Q: What surface does this minibinder cover on its target, a Rieske domain-containing protein from Planctomycetota?

Target: MAYHPAVPLAELAPGVGRLVELNGKKIALFLTEGQVYAIDEICPHRGAPMHEGECEGLFVTCPWHNASFDLQTGKHQCPPAKSDLAVYPVRVVGETVEIDVG

Starting binder: SAELYRRLAELERQYEGLSEQKREALERIEAAGGAGASKKDVMLYRFLARQARFVMMQIMEVEDLIEEEERRMQ

Modelled complex:
Amino acid sequence: MAYHPAVPLAELAPGVGRLVELNGKKIALFLTEGQVYAIDEICPHRGAPMHEGECEGLFVTCPWHNASFDLQTGKHQCPPAKSDLAVYPVRVVGETVEIDVG
Amino acid sequence: SAELYRRLAELERQYEGLSEQKREALERIEAAGGAGASKKDVMLYRFLARQARFVMMQIMEVEDLIEEEERRMQ
């Protein structure tokens, strides 16, 4: 368990993904429903950049196809997605978003 | 076929236009510091992301059809 500072919370716009790179991992951050979520940046289907995905509620849709994933669990919702995304624990300390990248 | 390649070019032009608008909206969001971004720009960005995704899906469908067509000609 190792939380790393990622970005100030103020840099996240609701529903707009933000790419960060921590400890060699590319991670997509989303502020939605009053919470911050962190998922793998690279879509398992064709490697699409997930921070560019459409965020609606607690779900994000791959920018290249209709693969949708639950931001809380990483679970894919239906075809064409066949694999889940990794999700990362997130906390806010003061005004900074921190991510546990393992 | 020539028809599939013409359709692909049309879709690529649509995608390029949408991508430019999406990038411009994102630049305004980032210039405002994310949390300071106008709700109008955030809503526009999200709308453009949806539209671009739809066009990209069509591009991939056409590319798949071209690849299948070329494979059958071998």
């Amino acid at each position: 368990m190792a939380y790393h500072p990622a970005v100030p919370l103020a840099e996240l716009a609701p529903g707009v993904g933000r790419l960060v790179e921590l400890n060699g991992k590319k991670i997509a951050l989303f502020l939605t429903e009053g919470q911050v979520y962190a998922i793998d940046e690279i879509c398992p289907h064709r490697g699409a950049p997930m921070h560019e995905g459409e965020c609606e509620g607690l779900f994000v849709t791959c920018p290249w196809h209709n693969a949708s994933f639950d931001l809380q669990t990483g679970k894919h919702q239906c075809p064409p997605a066949k694999s889940d995304l990794a999700v990362y624990p997130v906390r806010v300390v003061g005004e900074t978003v921190e991510i546990d990248v393992g | 076929s020539a028809e599939l390649y013409r359709r692909l070019a049309e879709l690529e032009r649509q995608y390029e236009g949408l991508s430019e608008q999406k990038r411009e909206a994102l630049e305004r969001i980032e210039a405002a510091g994310g949390a300071g971004a106008s709700k109008k720009d955030v809503m526009l960005y999200r709308f453009l992301a949806r539209q671009a995704r739809f066009v990209m899906m069509q591009i991939m469908e056409v590319e798949d059809l071209i690849e299948e067509e070329e494979r059958r000609m071998q």

A: It covers several loops and an acidic stretch of strand, mainly with its second helix. All structures and outcomes here are computed predictions, untested by experiment. Each design makes substitutions in the parent, the best binder so far.

Q: Binder Met56 rests against target Trp64. What does Met56→Lys do to binding?

A: Predicted binding is about the same, so the parent stays. Lysine keeps that contact, probably through its hydrocarbon stem, while binder Val42 loses target Val16.

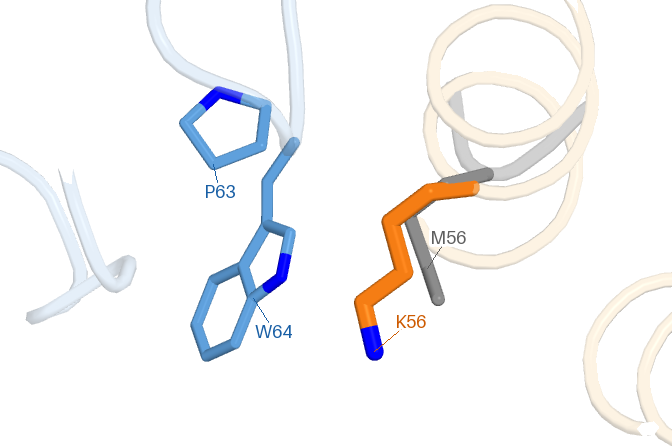
Met56→Lys near target Pro63 and Trp64, with the old side chain gray, the new orange and target residues blue. These views use one predicted model apiece and draw its polar contacts as dashes; the text goes by what most predictions agree on, which may be fewer bonds.

Q: Binder loop residue Ala35 touches target Ala10, and their backbones hydrogen-bond. Is Ala35→Ser stronger, weaker or no different?

A: No real difference is predicted. Serine adds a hydrogen bond to that target backbone, without evident benefit.

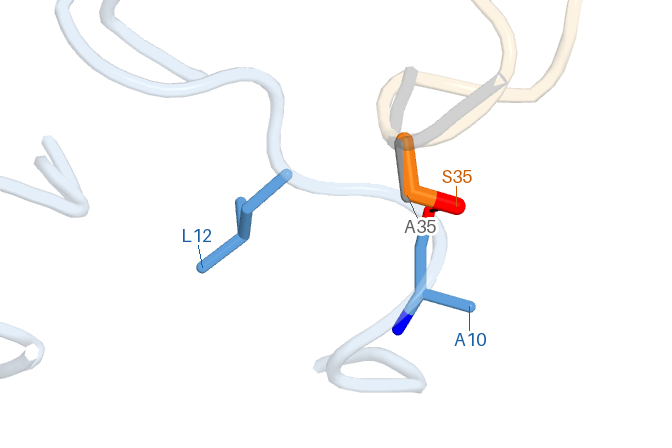
Ala35→Ser near target Ala10 and Leu12.

Q: Binder Tyr45 touches target Val16, while Arg53 engages target Glu54, Thr61, Pro63 and Asn66. How would you classify Tyr45→Gly + Arg53→Lys?

A: Predicted binding is greatly decreased, and the binder cannot be placed reliably. Glycine removes a ring and may loosen the helix, and lysine offers fewer hydrogen bonds; either could be responsible.

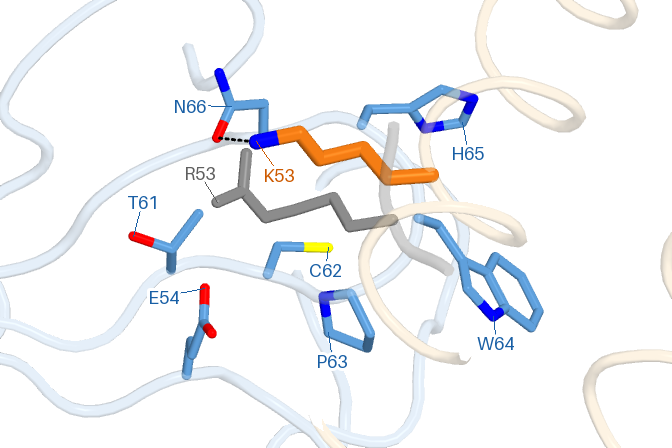
Arg53→Lys near target Glu54, Pro63 and Asn66.

Q: Binder Val42 touches target Val16, and binder Arg46 hydrogen-bonds to target Cys55's backbone. What follows from Val42→Ile + Arg46→Trp?

A: Modelled binding becomes stronger, making this the parent. Isoleucine meets target Ala13, while tryptophan lies against target Pro14 and Gly15, hydrogen-bonding to the proline's backbone. Better coverage of this loop may help, though neither substitution is isolated.

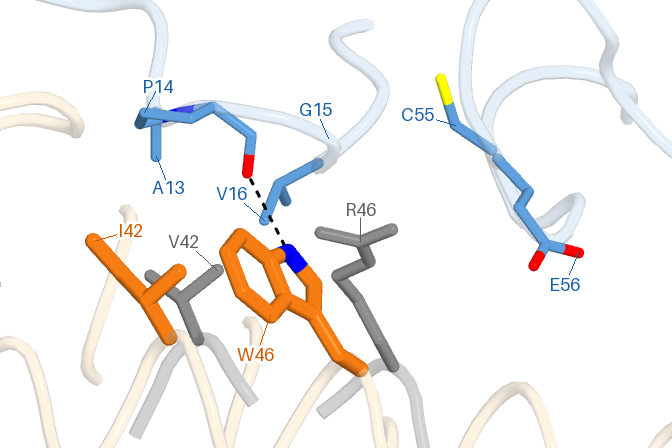
Val42→Ile + Arg46→Trp near target Ala13, Pro14 and Gly15.

Q: Binder Met56 still touches target Trp64. Where does Met56→Lys fall on this parent?

A: It gives a stronger predicted binder and is carried forward. Lysine touches the same ring, so the contacts don't explain why it helps now.

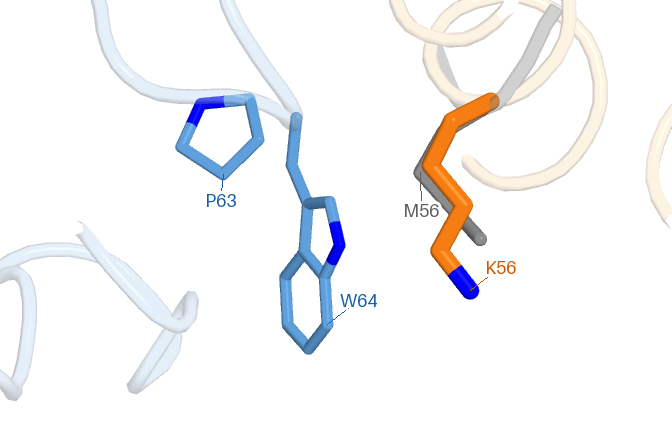
Met56→Lys near target Trp64, with the old binder laid onto the new pose.

Q: Binder Lys22 hydrogen-bonds to target Glu52's backbone, and Lys56 touches target Trp64. Does Lys22→Glu + Lys56→Asp increase binding, decrease it or neither?

A: Computed binding decreases sharply, with no dependable pose. Two new carboxylates may be repelled by this acidic surface.

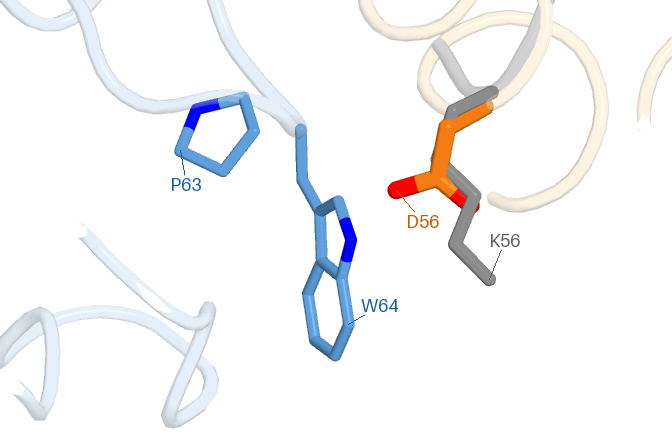
Lys56→Asp near target Trp64, with the variant laid onto the parent's pose.

Q: Binder Ala49 only grazes target Glu52 and Glu54. What consequence does Ala49→Leu have?

A: Essentially none for predicted binding, so the parent stays. Leucine reaches target Glu52, and binder Ile42 shifts from target Ala13 to Val16. Binder Lys22 and Trp46 each lose a hydrogen bond to the target backbone, perhaps cancelling the gain.

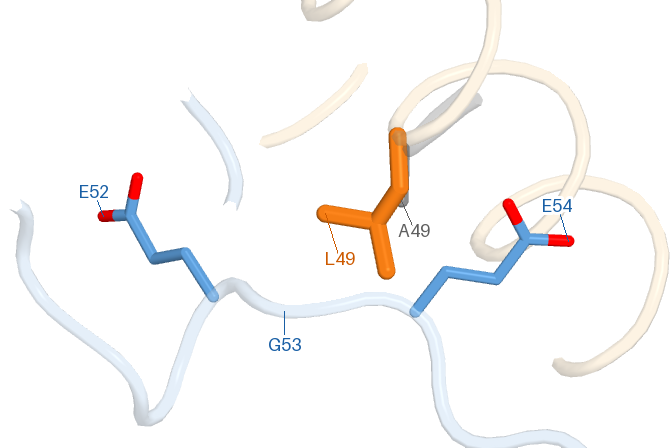
Ala49→Leu near target Glu52 and Glu54.

Q: Binder Lys22 bonds to target Glu52's backbone, and Ile42 touches target Ala13. Is Lys22→Tyr + Ile42→Leu stronger, weaker or similar?

A: Far weaker in the prediction, with no convincing placement. Losing a positive charge or moving the side-chain branch could each spoil the fit.

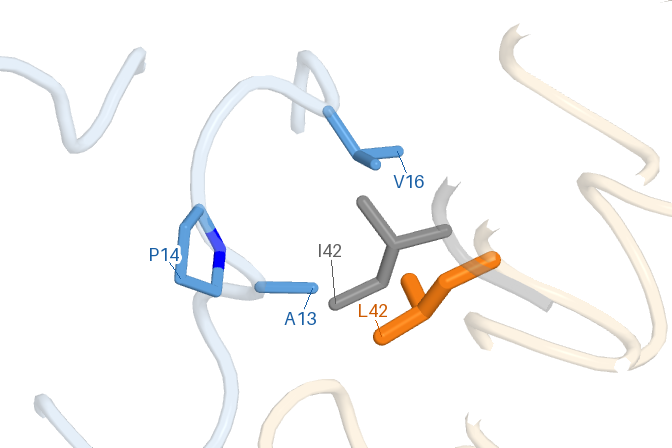
Ile42→Leu near target Ala13 and Val16.

Q: Binder Ala35 holds target Ala10, while Arg53 forms a salt bridge with target Glu54 and a hydrogen bond with Asn66. How does Ala35→Tyr + Arg53→Ser rate?

A: Expected binding is greatly decreased, and the pose is uncertain. Serine is probably too short to replace arginine, though the bulky tyrosine may contribute.

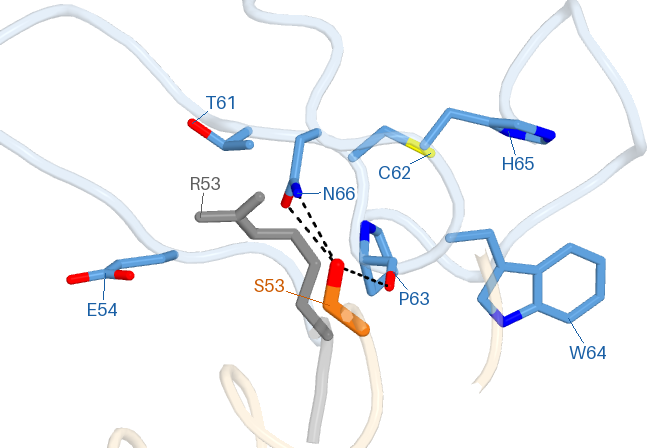
Arg53→Ser near target Glu54, Pro63 and Asn66.

Q: What does Ile42→Phe do, where the binder meets target Ala13?

A: Predicted binding becomes much weaker. The ring touches target Ala13 and Val16, but binder Ala35 loses target Ala10, and Trp46 loses its bond to target Pro14. The extra bulk seems to push neighboring contacts apart.

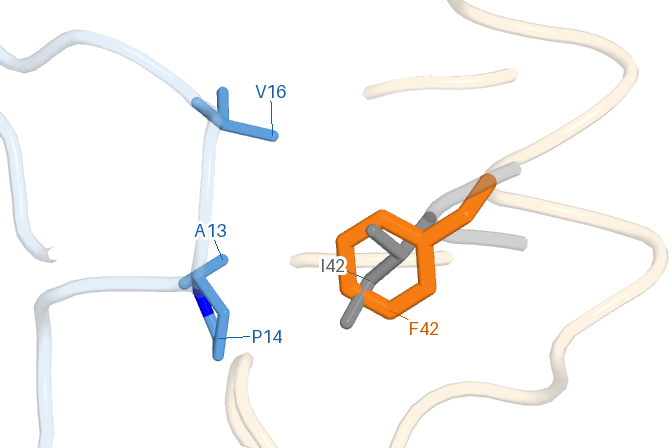
Ile42→Phe near target Ala13, Pro14 and Val16.

Q: Binder Trp46 bonds to the backbone of target Pro14 and Gly15, while Ala49 skims target Glu52 and Glu54. Where does Trp46→Arg + Ala49→Leu belong?

A: Among the stronger predicted binders, and it becomes the parent. Arginine regains target Cys55's backbone, leucine meets target Glu52, and Ile42 adds target Val16, although binder Lys22 loses its backbone bond. Since leucine alone makes little difference, it apparently works better alongside arginine than tryptophan.

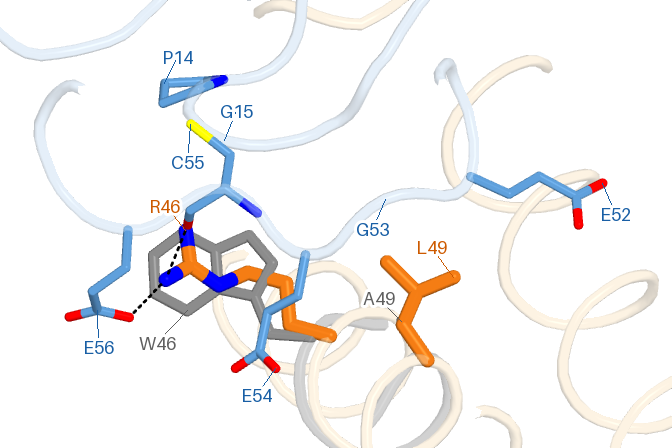
Trp46→Arg + Ala49→Leu near target Gly15, Glu52 and Cys55.

Q: With binder Arg46 bonded to target Cys55 again, how would you classify Arg46→Tyr?

A: Modelled binding is decreased. Tyrosine bonds to the backbone of target Gly15 and Cys55, but binder Ala35 and Ile42 lose packing against target Ala10 and Ala13. Those losses, or the missing charge near target Glu54, may outweigh the additions.

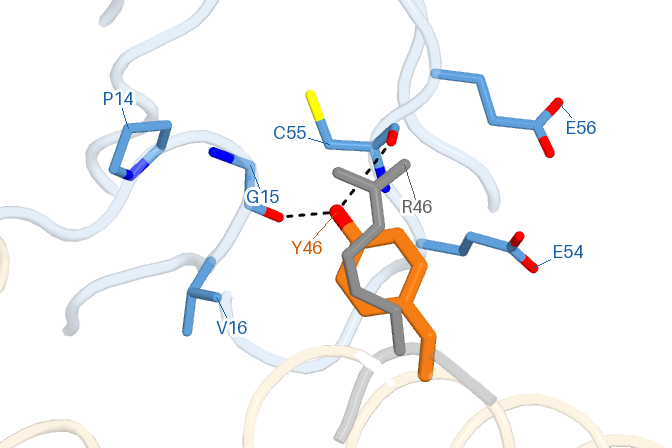
Arg46→Tyr near target Gly15, Glu54 and Cys55.

Q: Binder Met57 touches target His65 and Asn66, and Met60 touches target Arg46 and Trp64. What follows from Met57→Ile + Met60→Leu?

A: Predicted binding hardly changes, and the parent stays. Isoleucine keeps only target His65 and leucine only target Trp64, suggesting that covering these rings is enough.

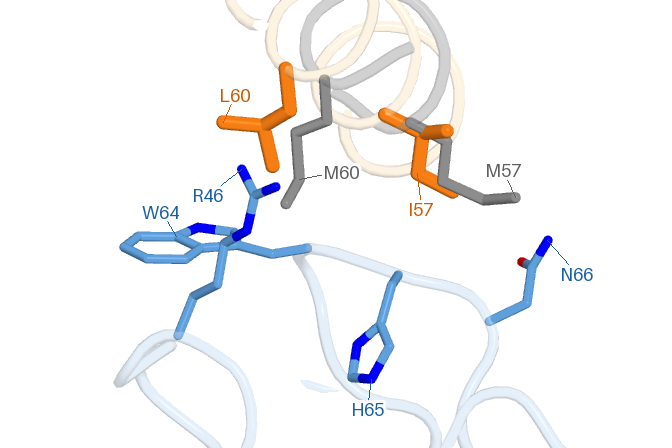
Met57→Ile + Met60→Leu near target Arg46, Trp64, His65 and Asn66.

Q: Binder Arg53 spans target Glu54, Thr61, Pro63 and Asn66. Is Arg53→Leu stronger, weaker or no different?

A: Weaker, by prediction. Leucine settles against target Trp64 and His65 instead, and binder Arg46 takes up a salt bridge with target Glu54. This apparently cannot replace the lost polar network.

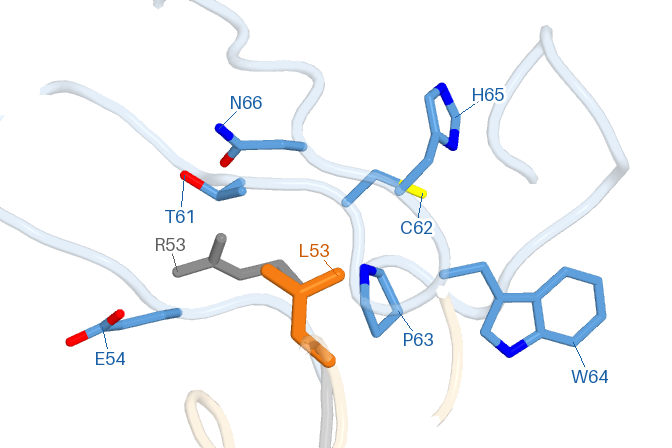
Arg53→Leu near target Glu54, Trp64 and His65.

Q: Binder Arg53 has that network, and Met60 lies against target Arg46 and Trp64. How does Arg53→Met + Met60→Ala rate?

A: Computed binding is greatly decreased. Methionine touches target Pro63 and Asn66 without arginine's polar bonds, and alanine makes no lasting contact. Both losses plausibly matter.

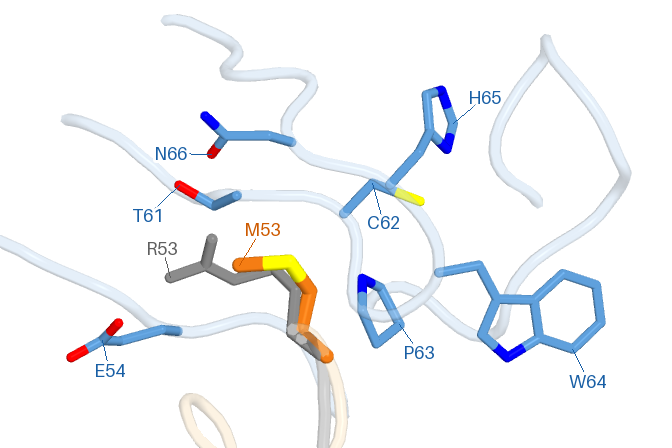
Arg53→Met near target Glu54, Pro63 and Asn66.

Q: Binder Glu16, in the first helix, has no consistent target contact. What consequence does Glu16→Ala have?

A: Practically none is predicted. Alanine is also out of reach, which probably explains why.

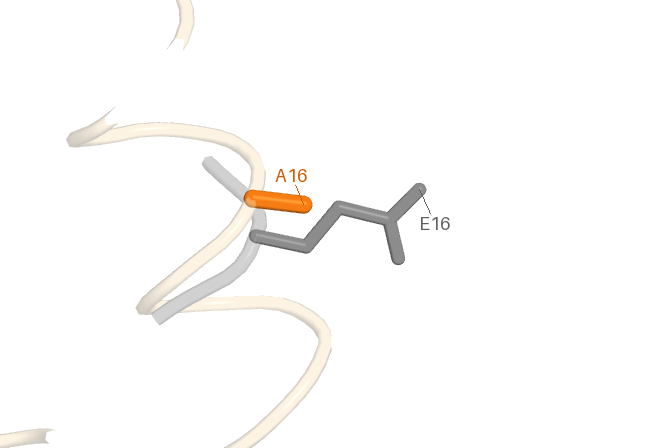
Glu16→Ala, with no target residue close enough to draw.

Q: Binder Ala35 pairs with target Ala10 through the backbone. Where does Ala35→Met fall?

A: About level with the parent in predicted binding. The hydrogen bond and packing persist, consistent with a contact that relies mostly on the main chain.

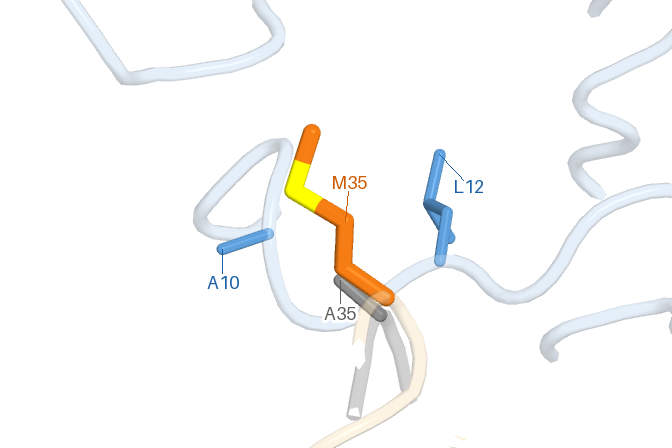
Ala35→Met near target Ala10 and Leu12.

Q: Binder Gly34 brushes target Ala10 through Ala13, and Asp64 forms a salt bridge with target Arg46. How would you classify Gly34→Leu + Asp64→Arg?

A: Predicted binding decreases steeply. Leucine makes backbone hydrogen bonds with target Ala10 and Leu12, but binder Ala35 loses its hold and the salt bridge disappears. Loop rearrangement, repulsion between arginines, or both could be responsible.

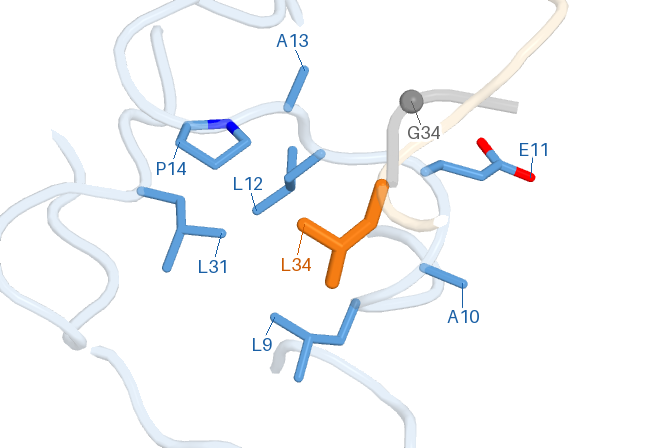
Gly34→Leu near target Ala10, Leu12, Pro14 and Leu31.

Q: Binder Leu26 scarcely reaches target Val16. What does Leu26→Ile do?

A: Expected binding is essentially unchanged. Isoleucine sits just as peripherally, so its shape probably matters little.

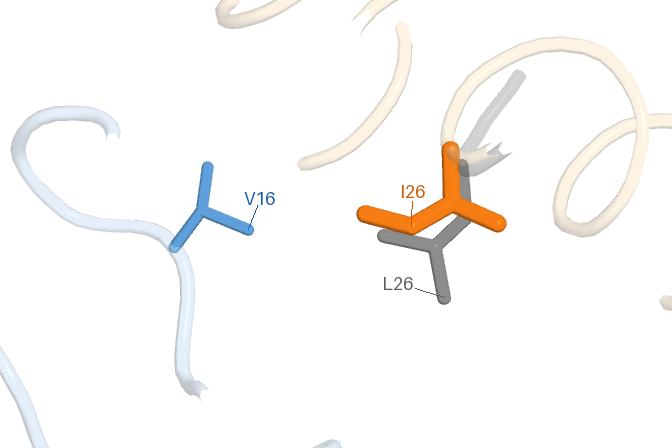
Leu26→Ile near target Val16.

Q: Which design is best overall?

A: The one carrying Val42→Ile + Ala49→Leu + Met56→Lys. It is predicted to bind far better than the start, with moderate confidence in its interface.

Final binder: SAELYRRLAELERQYEGLSEQKREALERIEAAGGAGASKKDIMLYRFLLRQARFVKMQIMEVEDLIEEEERRMQ

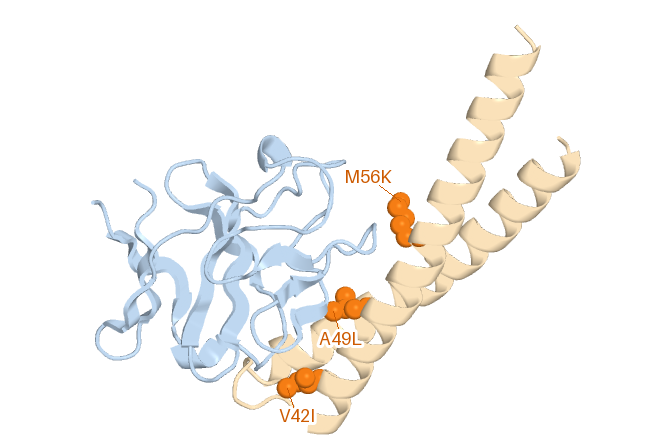
The final complex, with the target pale blue, the binder pale orange and side chains differing from the start as orange spheres.

Q: What does this target want from a binder?

A: The predictions favor positive side chains facing its acidic stretch. Binder Arg53 is the clearest case, linking target Glu54 to Asn66, and every design replacing it fares worse. Binder Lys22 and Arg50 pair with target Glu52 and Glu54, while binder Arg46 bonds to target Cys55's backbone and combines well with Leu49.

On one flank, they favor modest hydrophobic bulk at binder position 42, with isoleucine against target Ala13 and Val16. Binder Tyr45 also covers that valine, and binder position 35 supplies a backbone bond with alanine, serine or methionine. On the other flank, binder Lys56 and hydrophobic residues at 57 and 60 cover target Trp64 and His65, while binder Asp64 pairs with target Arg46.

They argue against phenylalanine at binder position 42 and tyrosine at 46. They also discourage reversing interface charges or stripping away packing side chains, although that evidence comes from paired substitutions.